# Side-chain recognition between a helical minibinder and a holin

The target was a holin from Clostridiaceae.

Target sequence: MDINALIENLGFPIACVLALGWYINKKDQDSKEERIREREDDKQDKERLFQEITYNRDVNEKLLKTNQEVSETNRILVKDFTDKVDSIDTKVDKILEKVGV

Starting binder sequence: SEQEERAREFERLAAENRVLYEEAAAKLEEFQRLLQEAEDEARRGSDPPTLAVIDSLVSEIGRLKSEVRAAAVQITQNQAQMNALL

All structures and changes in binding described here were computed, not measured.

## The polar patch and the hydrophobic stripe

Carrying Ala7→Tyr + Lys65→Phe + Gln79→Tyr, the binder formed a far weaker predicted interaction than the starting design, and no reliable pose emerged. Ala7 had rested against target Leu63, Lys65 had formed a salt bridge with target Asp89, and Gln79 had hydrogen-bonded to target Asn67 and Asn74. The aromatic rings may have crowded the interface while removing these polar links.

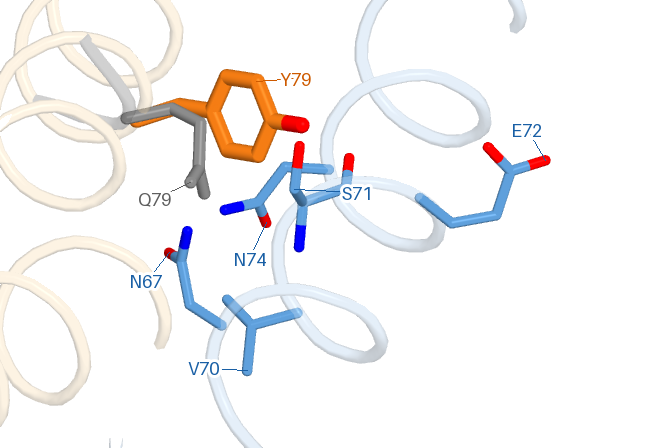
Gln79→Tyr, overlaid on the earlier pose near target Asn67, Ser71 and Asn74, with the old side chain gray, the new one orange and target residues blue. In every panel, a dashed line is a polar contact in that particular model; the discussion ignores those that don't recur across predictions.

With Asp55→Gln + Lys65→Ala + Leu86→Val, predicted affinity rose, and this variant became the running best. On the binder's second helix, Gln55 newly grazed target Val101, while Ala65 gave up the salt bridge and only brushed target Val85 and Asp89. The terminal Val86 kept leucine's contacts with target Leu63, Leu64 and Asn67. The salt bridge appeared dispensable, but the source of the gain was unclear.

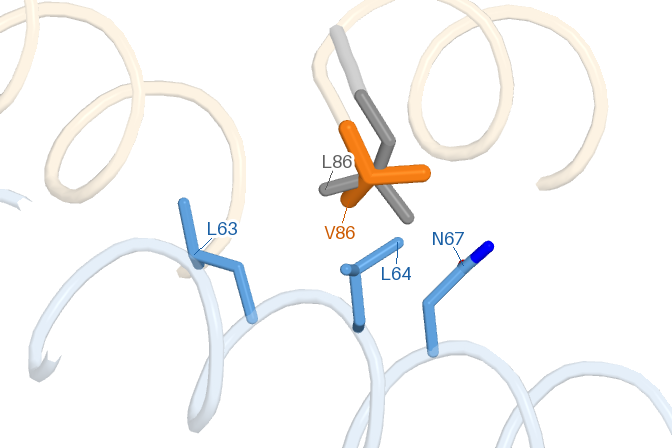
Leu86→Val beside target Leu63, Leu64 and Asn67.

Tyr21→Ile + Glu39→Lys + Gly62→His was an affinity-enhancing change in the model and was carried forward. On the first helix, Ile21 kept target Leu77 but lost Phe81, and Lys39 lay against target Ile95 as glutamate had. His62 made slight new contact with target Asp89 and Val92, while binder Ala72 loosened from target Val78. These contacts did not explain the gain, though replacing a flexible glycine may have steadied the second helix.

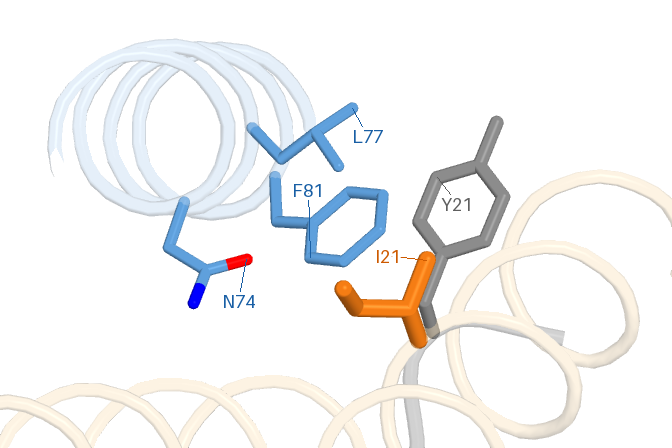
Tyr21→Ile beside target Asn74, Leu77 and Phe81.

Ala24→Val + Ala42→Ile + Val68→Met greatly weakened predicted binding. Val24 still met target Phe81, and Ile42 turned light contacts with target Ile95, Lys98 and Val99 into firm ones. However, Met68 held target Val85 without Phe81, and binder Gln3 and Lys39 lost their packing against target Asn56 and Ile95, respectively. Added bulk may have kept the helices from seating evenly.

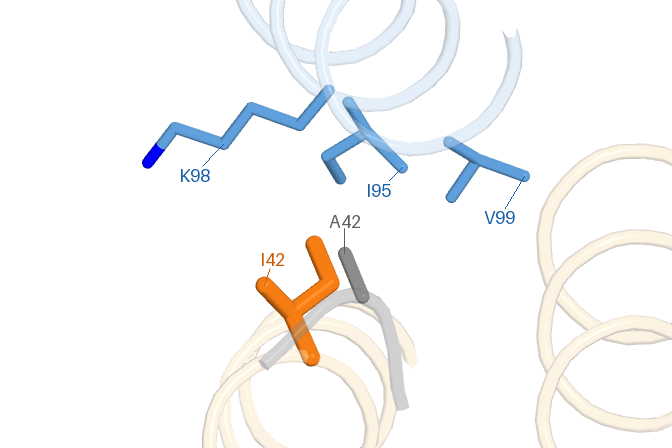
Ala42→Ile beside target Ile95, Lys98 and Val99.

The next round introduced Glu5→Arg + Phe31→Leu + Gln74→Leu. The computed outcome was an improvement, giving a new running best. Binder positions 5 and 74 made no lasting target contact before or after. Leu31 settled against target Ile88, whereas phenylalanine had most recently met Val85, and binder Ile21 gained target Phe81. The smaller side chain plausibly fitted the hydrophobic stripe better, although the other substitutions could have contributed indirectly.

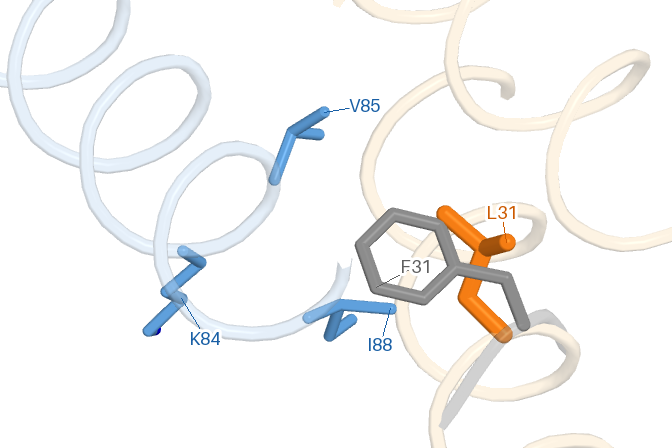
Phe31→Leu beside target Lys84, Val85 and Ile88.

In silico, the affinity of the Phe10→Leu + Ile21→Leu + Gln79→Glu variant declined relative to the running best. Leu21 preserved contact with target Leu77 and Phe81, but Leu10 reached only Leu63, where the ring had also covered Thr66 and Asn67. Glu79 exchanged hydrogen bonds to target Asn67 and Asn74 for one to Ser71. An amide both donates and accepts hydrogen bonds, while a carboxylate only accepts, so glutamine probably suited the asparagines better.

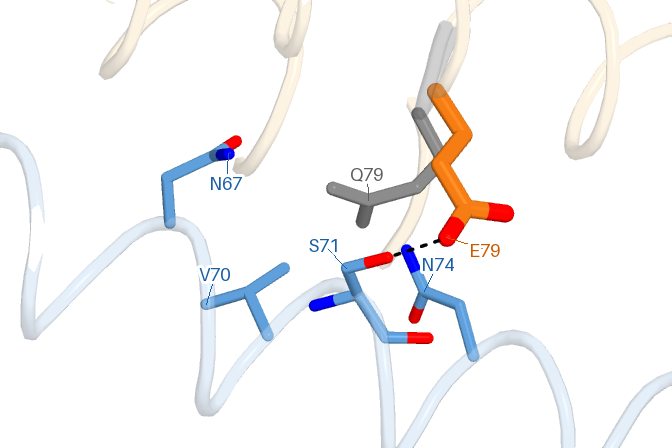
Gln79→Glu beside target Asn67, Ser71 and Asn74.

## The ends of the interface and the surroundings of target Phe81

Carrying Glu4→Arg + Ala38→Phe + Ile54→His, the binder was predicted to interact far more weakly than the running best, and its placement was uncertain. Glu4 had grazed target Tyr55, Ala38 target Ile95, and Ile54 target Ile95, Leu96 and Val99. Light contact need not mean spare room: phenylalanine may have been too large, and histidine too polar for this aliphatic patch.

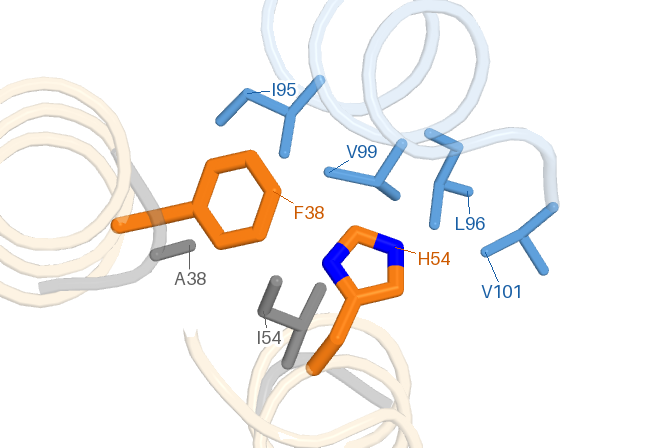
Ile54→His + Ala38→Phe, overlaid on the earlier pose near target Ile95, Leu96 and Val99.

With Glu4→Lys + Leu28→Thr + Ala72→Leu, predicted affinity stayed about where it was, and the running best was retained. Lys4 lost the faint contact with target Tyr55, while Thr28 kept Phe81 and Lys84. Leu72 filled in against target Val78, Phe81 and Thr82, where alanine had made little contact, but binder Ile21 lost Phe81. Gains and losses may have cancelled.

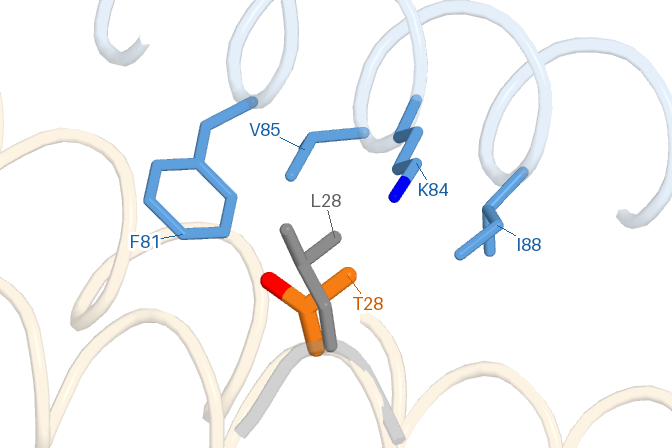
Leu28→Thr beside target Phe81, Lys84, Val85 and Ile88.

Gln3→Phe + Phe10→Met + Asn83→His was a strongly affinity-reducing change in the model, leaving no dependable pose. Gln3 had touched target Val59 and hydrogen-bonded to Asn60, Phe10 had covered target Leu63, Thr66 and Asn67, and Asn83 had hydrogen-bonded to target Asn67. Disturbing both amides and the ring together probably undermined this end of the interface.

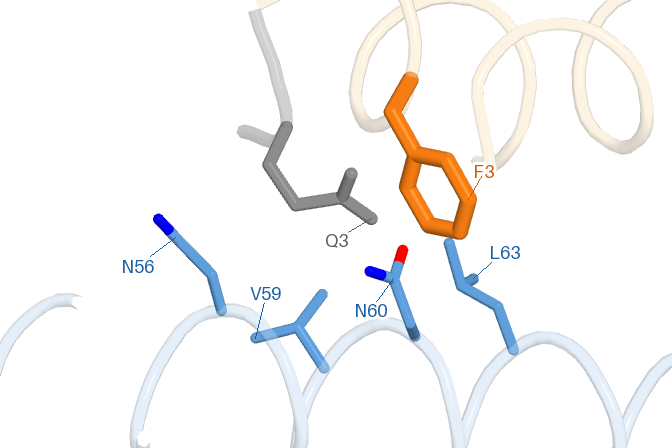
Gln3→Phe, overlaid on the earlier pose near target Asn56, Val59, Asn60 and Leu63.

Leu35→Ala + Lys39→Asp + Leu51→Val had little effect on predicted binding and was not kept. Ala35 only skimmed target Lys91, which leucine had pressed against. Asp39 met target Lys91 and Ile95, removing a close pairing of positive charges, and Val51 retained target Val99. Binder Ser46 and Ile54 also closed on Val99, while Gln3 lost its hydrogen bond to target Asn60. Relieving the likely repulsion brought no net benefit in this combination.

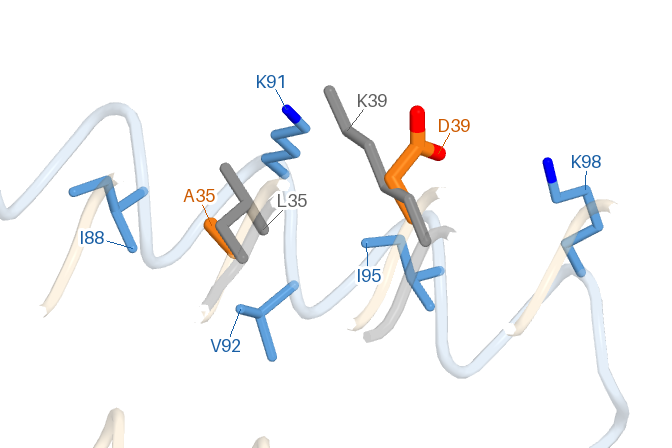
Leu35→Ala + Lys39→Asp beside target Ile88, Lys91 and Ile95.

The second helix then received Leu51→Ile + Val68→Leu + Ala72→Arg. The computed outcome was a steep decline, with a shifted pose. Ile51 lost target Val99, Leu68 kept Phe81 but lost Val85, and Arg72 found no steady partner. Binder Ile21, Val58 and Ile61 also lost target Phe81, Leu96 and Val92, respectively. Like methionine earlier, leucine at 68 held only one of valine's partners, suggesting that this site suited a compact side chain.

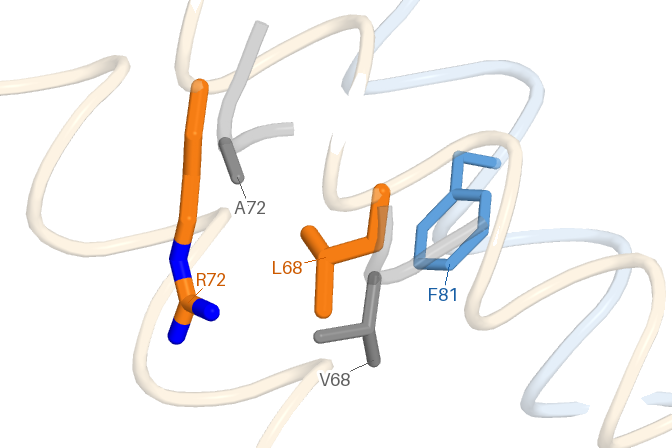
Val68→Leu + Ala72→Arg near target Phe81, with the old binder overlaid on the new pose.

In silico, the affinity of the Ala24→Asn + Leu35→Lys + Ile75→Glu variant fell far below that of the running best, and no trustworthy pose was found. Ala24 had faced target Phe81, Leu35 target Lys91, and Ile75 target Asn74 and Val78. Burying polar groups against hydrophobic residues was probably costly, and Lys35 may also have repelled Lys91.

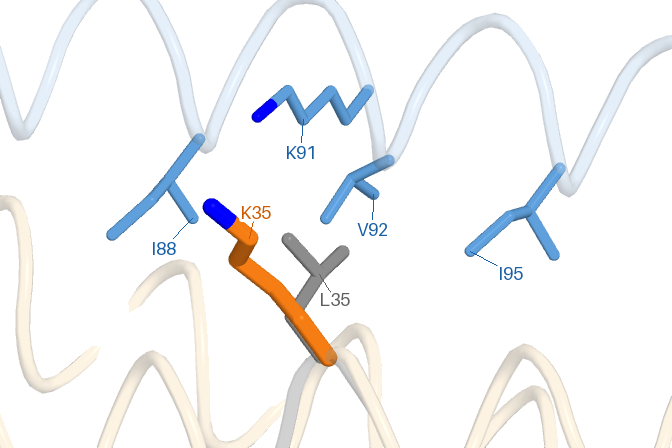
Leu35→Lys, overlaid on the earlier pose near target Ile88, Lys91, Val92 and Ile95.

## The first helix and the charged flanks

Carrying Gln3→Ala + Ala7→Ser + Arg69→Thr, the binder roughly matched the running best in predicted affinity and did not replace it. Ala3 touched target Asn56 and Val59 but lost the hydrogen bond to Asn60, which binder Arg6 took over. Ser7 stayed against target Leu63. Thr69 surrendered salt bridges to target Asp86 and Asp89 and only brushed Val85, and binder Ile21 lost target Phe81. Those bridges seemed nonessential, perhaps because water competes well for exposed charges.

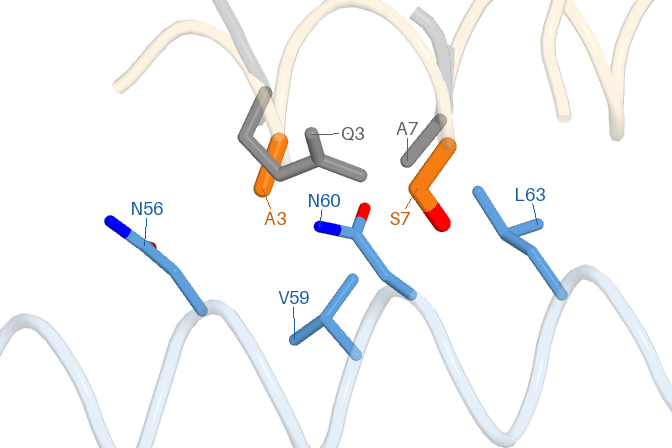
Gln3→Ala + Ala7→Ser beside target Asn56, Val59, Asn60 and Leu63.

With Leu28→Glu + Gln55→Pro + Ile75→Phe, predicted affinity fell sharply. Glu28 kept target Lys84 but lost Phe81, and Pro55 lost light contacts with target Leu96 and Val101. Phe75 retained target Asn74 and Val78, and binder Ile54 gained target Val99. A charge beside Phe81, a helix-distorting proline or crowding at 75 could each have been responsible.

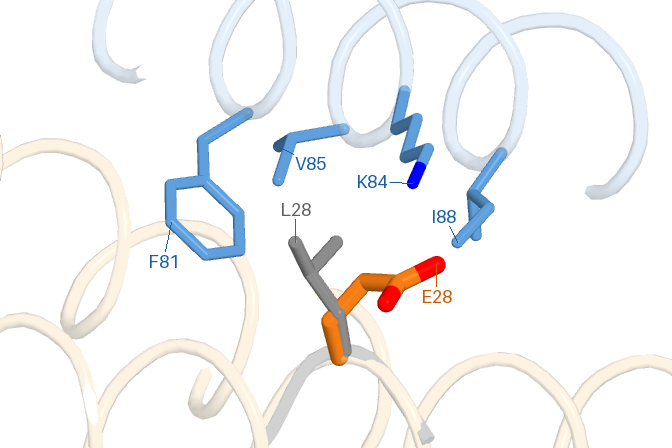
Leu28→Glu beside target Phe81, Lys84, Val85 and Ile88.

Ala7→Leu + Ala25→Ile + Lys39→Trp was an essentially affinity-neutral change in the model and was set aside. Leu7 still met target Leu63, and Ile25 firmed up a marginal contact with target Phe81. Trp39 kept target Ile95, removed the like charge near Lys91 and reached Lys98, as did binder Ala42. These positions apparently had room for bulk without rewarding it.

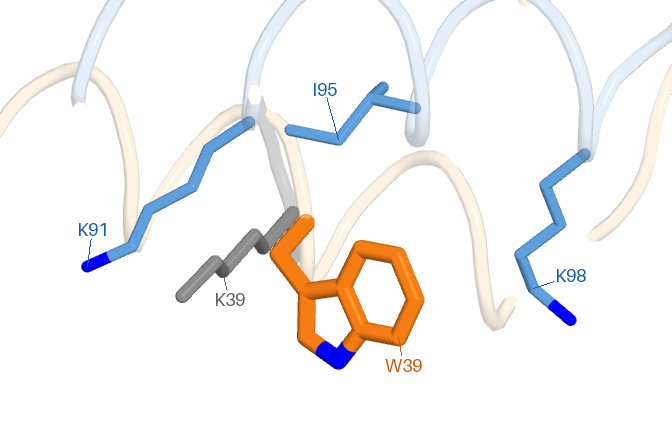
Lys39→Trp beside target Lys91, Ile95 and Lys98.

Leu28→Ile + Leu35→Ile + Ala65→Leu left predicted binding about unchanged, so the running best stood. Ile28 held target Phe81 but lost Lys84, while Ile35 added target Val92 and Ile95 to Lys91. Leu65 nestled against target Val85, Ile88 and Asp89, where alanine had made little contact, and binder Gln3 lost its hydrogen bond to target Asn60. Broader packing again brought no net gain.

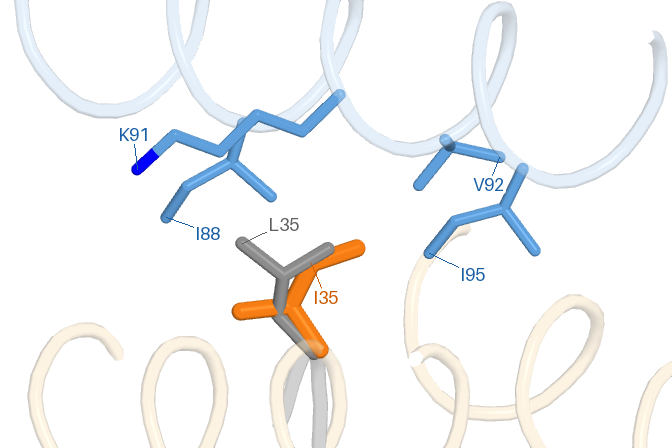
Leu35→Ile beside target Ile88, Lys91, Val92 and Ile95.

Another round brought Leu35→Tyr + Ser46→Pro + Gln55→Glu. The computed outcome was no appreciable change, and the variant was not adopted. Tyr35 added target Ile95 to Lys91, but binder Leu31 lost target Ile88. Pro46, in the connecting loop, gave up a faint contact with target Val99, and Glu55 grazed Val101 but no longer Leu96. Position 35 appeared tolerant of very different sizes.

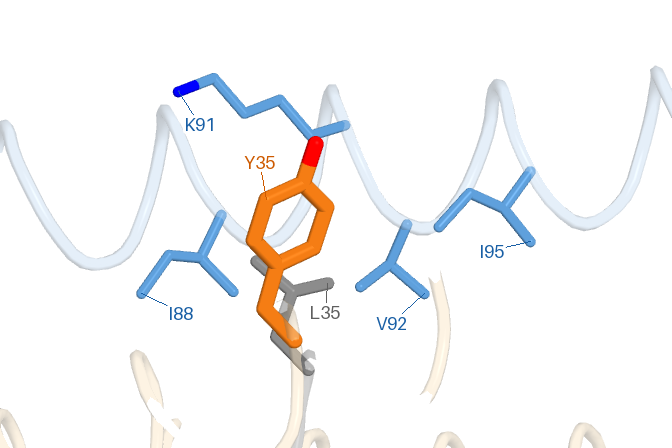
Leu35→Tyr beside target Ile88, Lys91, Val92 and Ile95.

In silico, the affinity of the Ala38→Ile + Ala65→Phe + Arg69→Lys variant dropped far below that of the running best, without a credible pose. Ala38 had grazed target Ile95, Ala65 had grazed target Val85 and Asp89, and Arg69 had bridged target Asp86 and Asp89. Since threonine had been tolerated at 69, crowding was the likelier cause. Phe65 and a larger residue at 38 had each accompanied an earlier large decline.

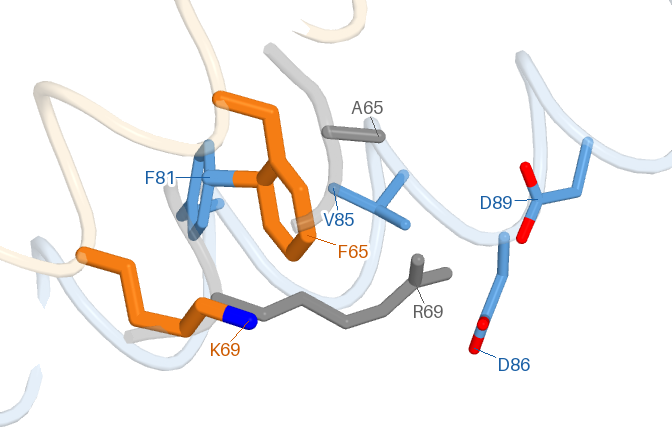
Ala65→Phe + Arg69→Lys, overlaid on the earlier pose near target Val85, Asp86 and Asp89.

Carrying Gln3→Ile + Leu35→Pro + Ala42→Leu, the binder formed a predicted interaction on par with the running best, which stayed in place. Ile3 lay against target Asn56, Val59 and Asn60 without glutamine's hydrogen bond. Pro35 kept target Lys91, and Leu42 met Lys98 instead of grazing Ile95 and Val99. Binder Ala38 closed on target Ile95, while Ile21 lost target Phe81. The contacts did not explain why proline was tolerated within this helix.

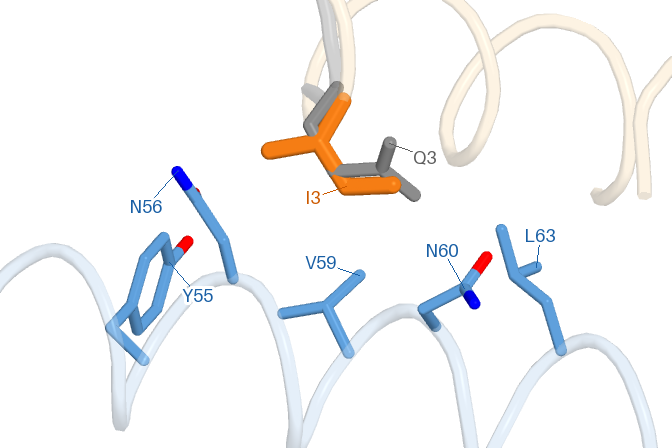
Gln3→Ile beside target Asn56, Val59 and Asn60.

## The whole interface

The best design came from the fifth round. It carried Glu5→Arg + Tyr21→Ile + Phe31→Leu + Glu39→Lys + Asp55→Gln + Gly62→His + Lys65→Ala + Gln74→Leu + Leu86→Val and was predicted to bind far better than the starting design, with a confidently modelled interface.

Final binder sequence: SEQERRAREFERLAAENRVLIEEAAAKLEELQRLLQEAKDEARRGSDPPTLAVIQSLVSEIHRLASEVRAAAVLITQNQAQMNALV

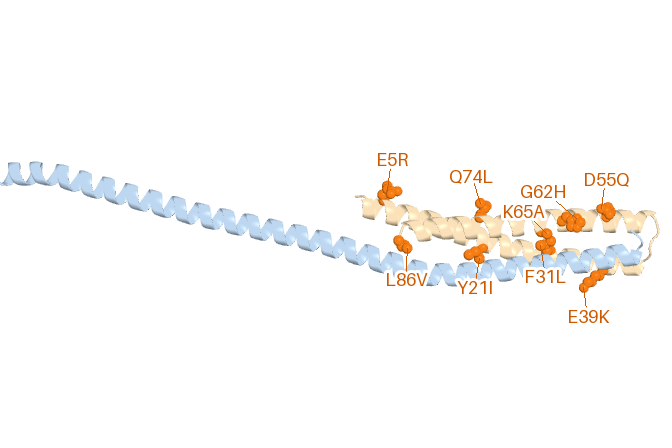
The final complex, with the target pale blue, the binder pale orange and side chains that differ from the start as orange spheres.

Because substitutions came in groups, the preferences at single positions remained inferences. The predictions favored modestly sized aliphatic side chains along the target's hydrophobic stripe. Binder Ile21, Ala24, Leu28 and Val68 surrounded target Phe81, Ile75 covered Val78, and Leu31 met Ile88. Binder Val58 and Ile61 lay against target Val92, and Leu51 against Val99. Around target Asn67, the predictions favored the ring of binder Phe10 and the hydrogen-bonding amides of Gln79 and Asn83, with a hydrophobic residue at 86.

Binder positions 3, 7, 35 and 39 accepted varied side chains, and the salt bridges from 65 and 69 appeared optional. The predictions argued against enlarging Ala24, Ala38 or Val68, placing aromatic rings at 65 or 75, introducing charge at 28 or 75, and giving up the ring at 10 or the amides facing target Asn67.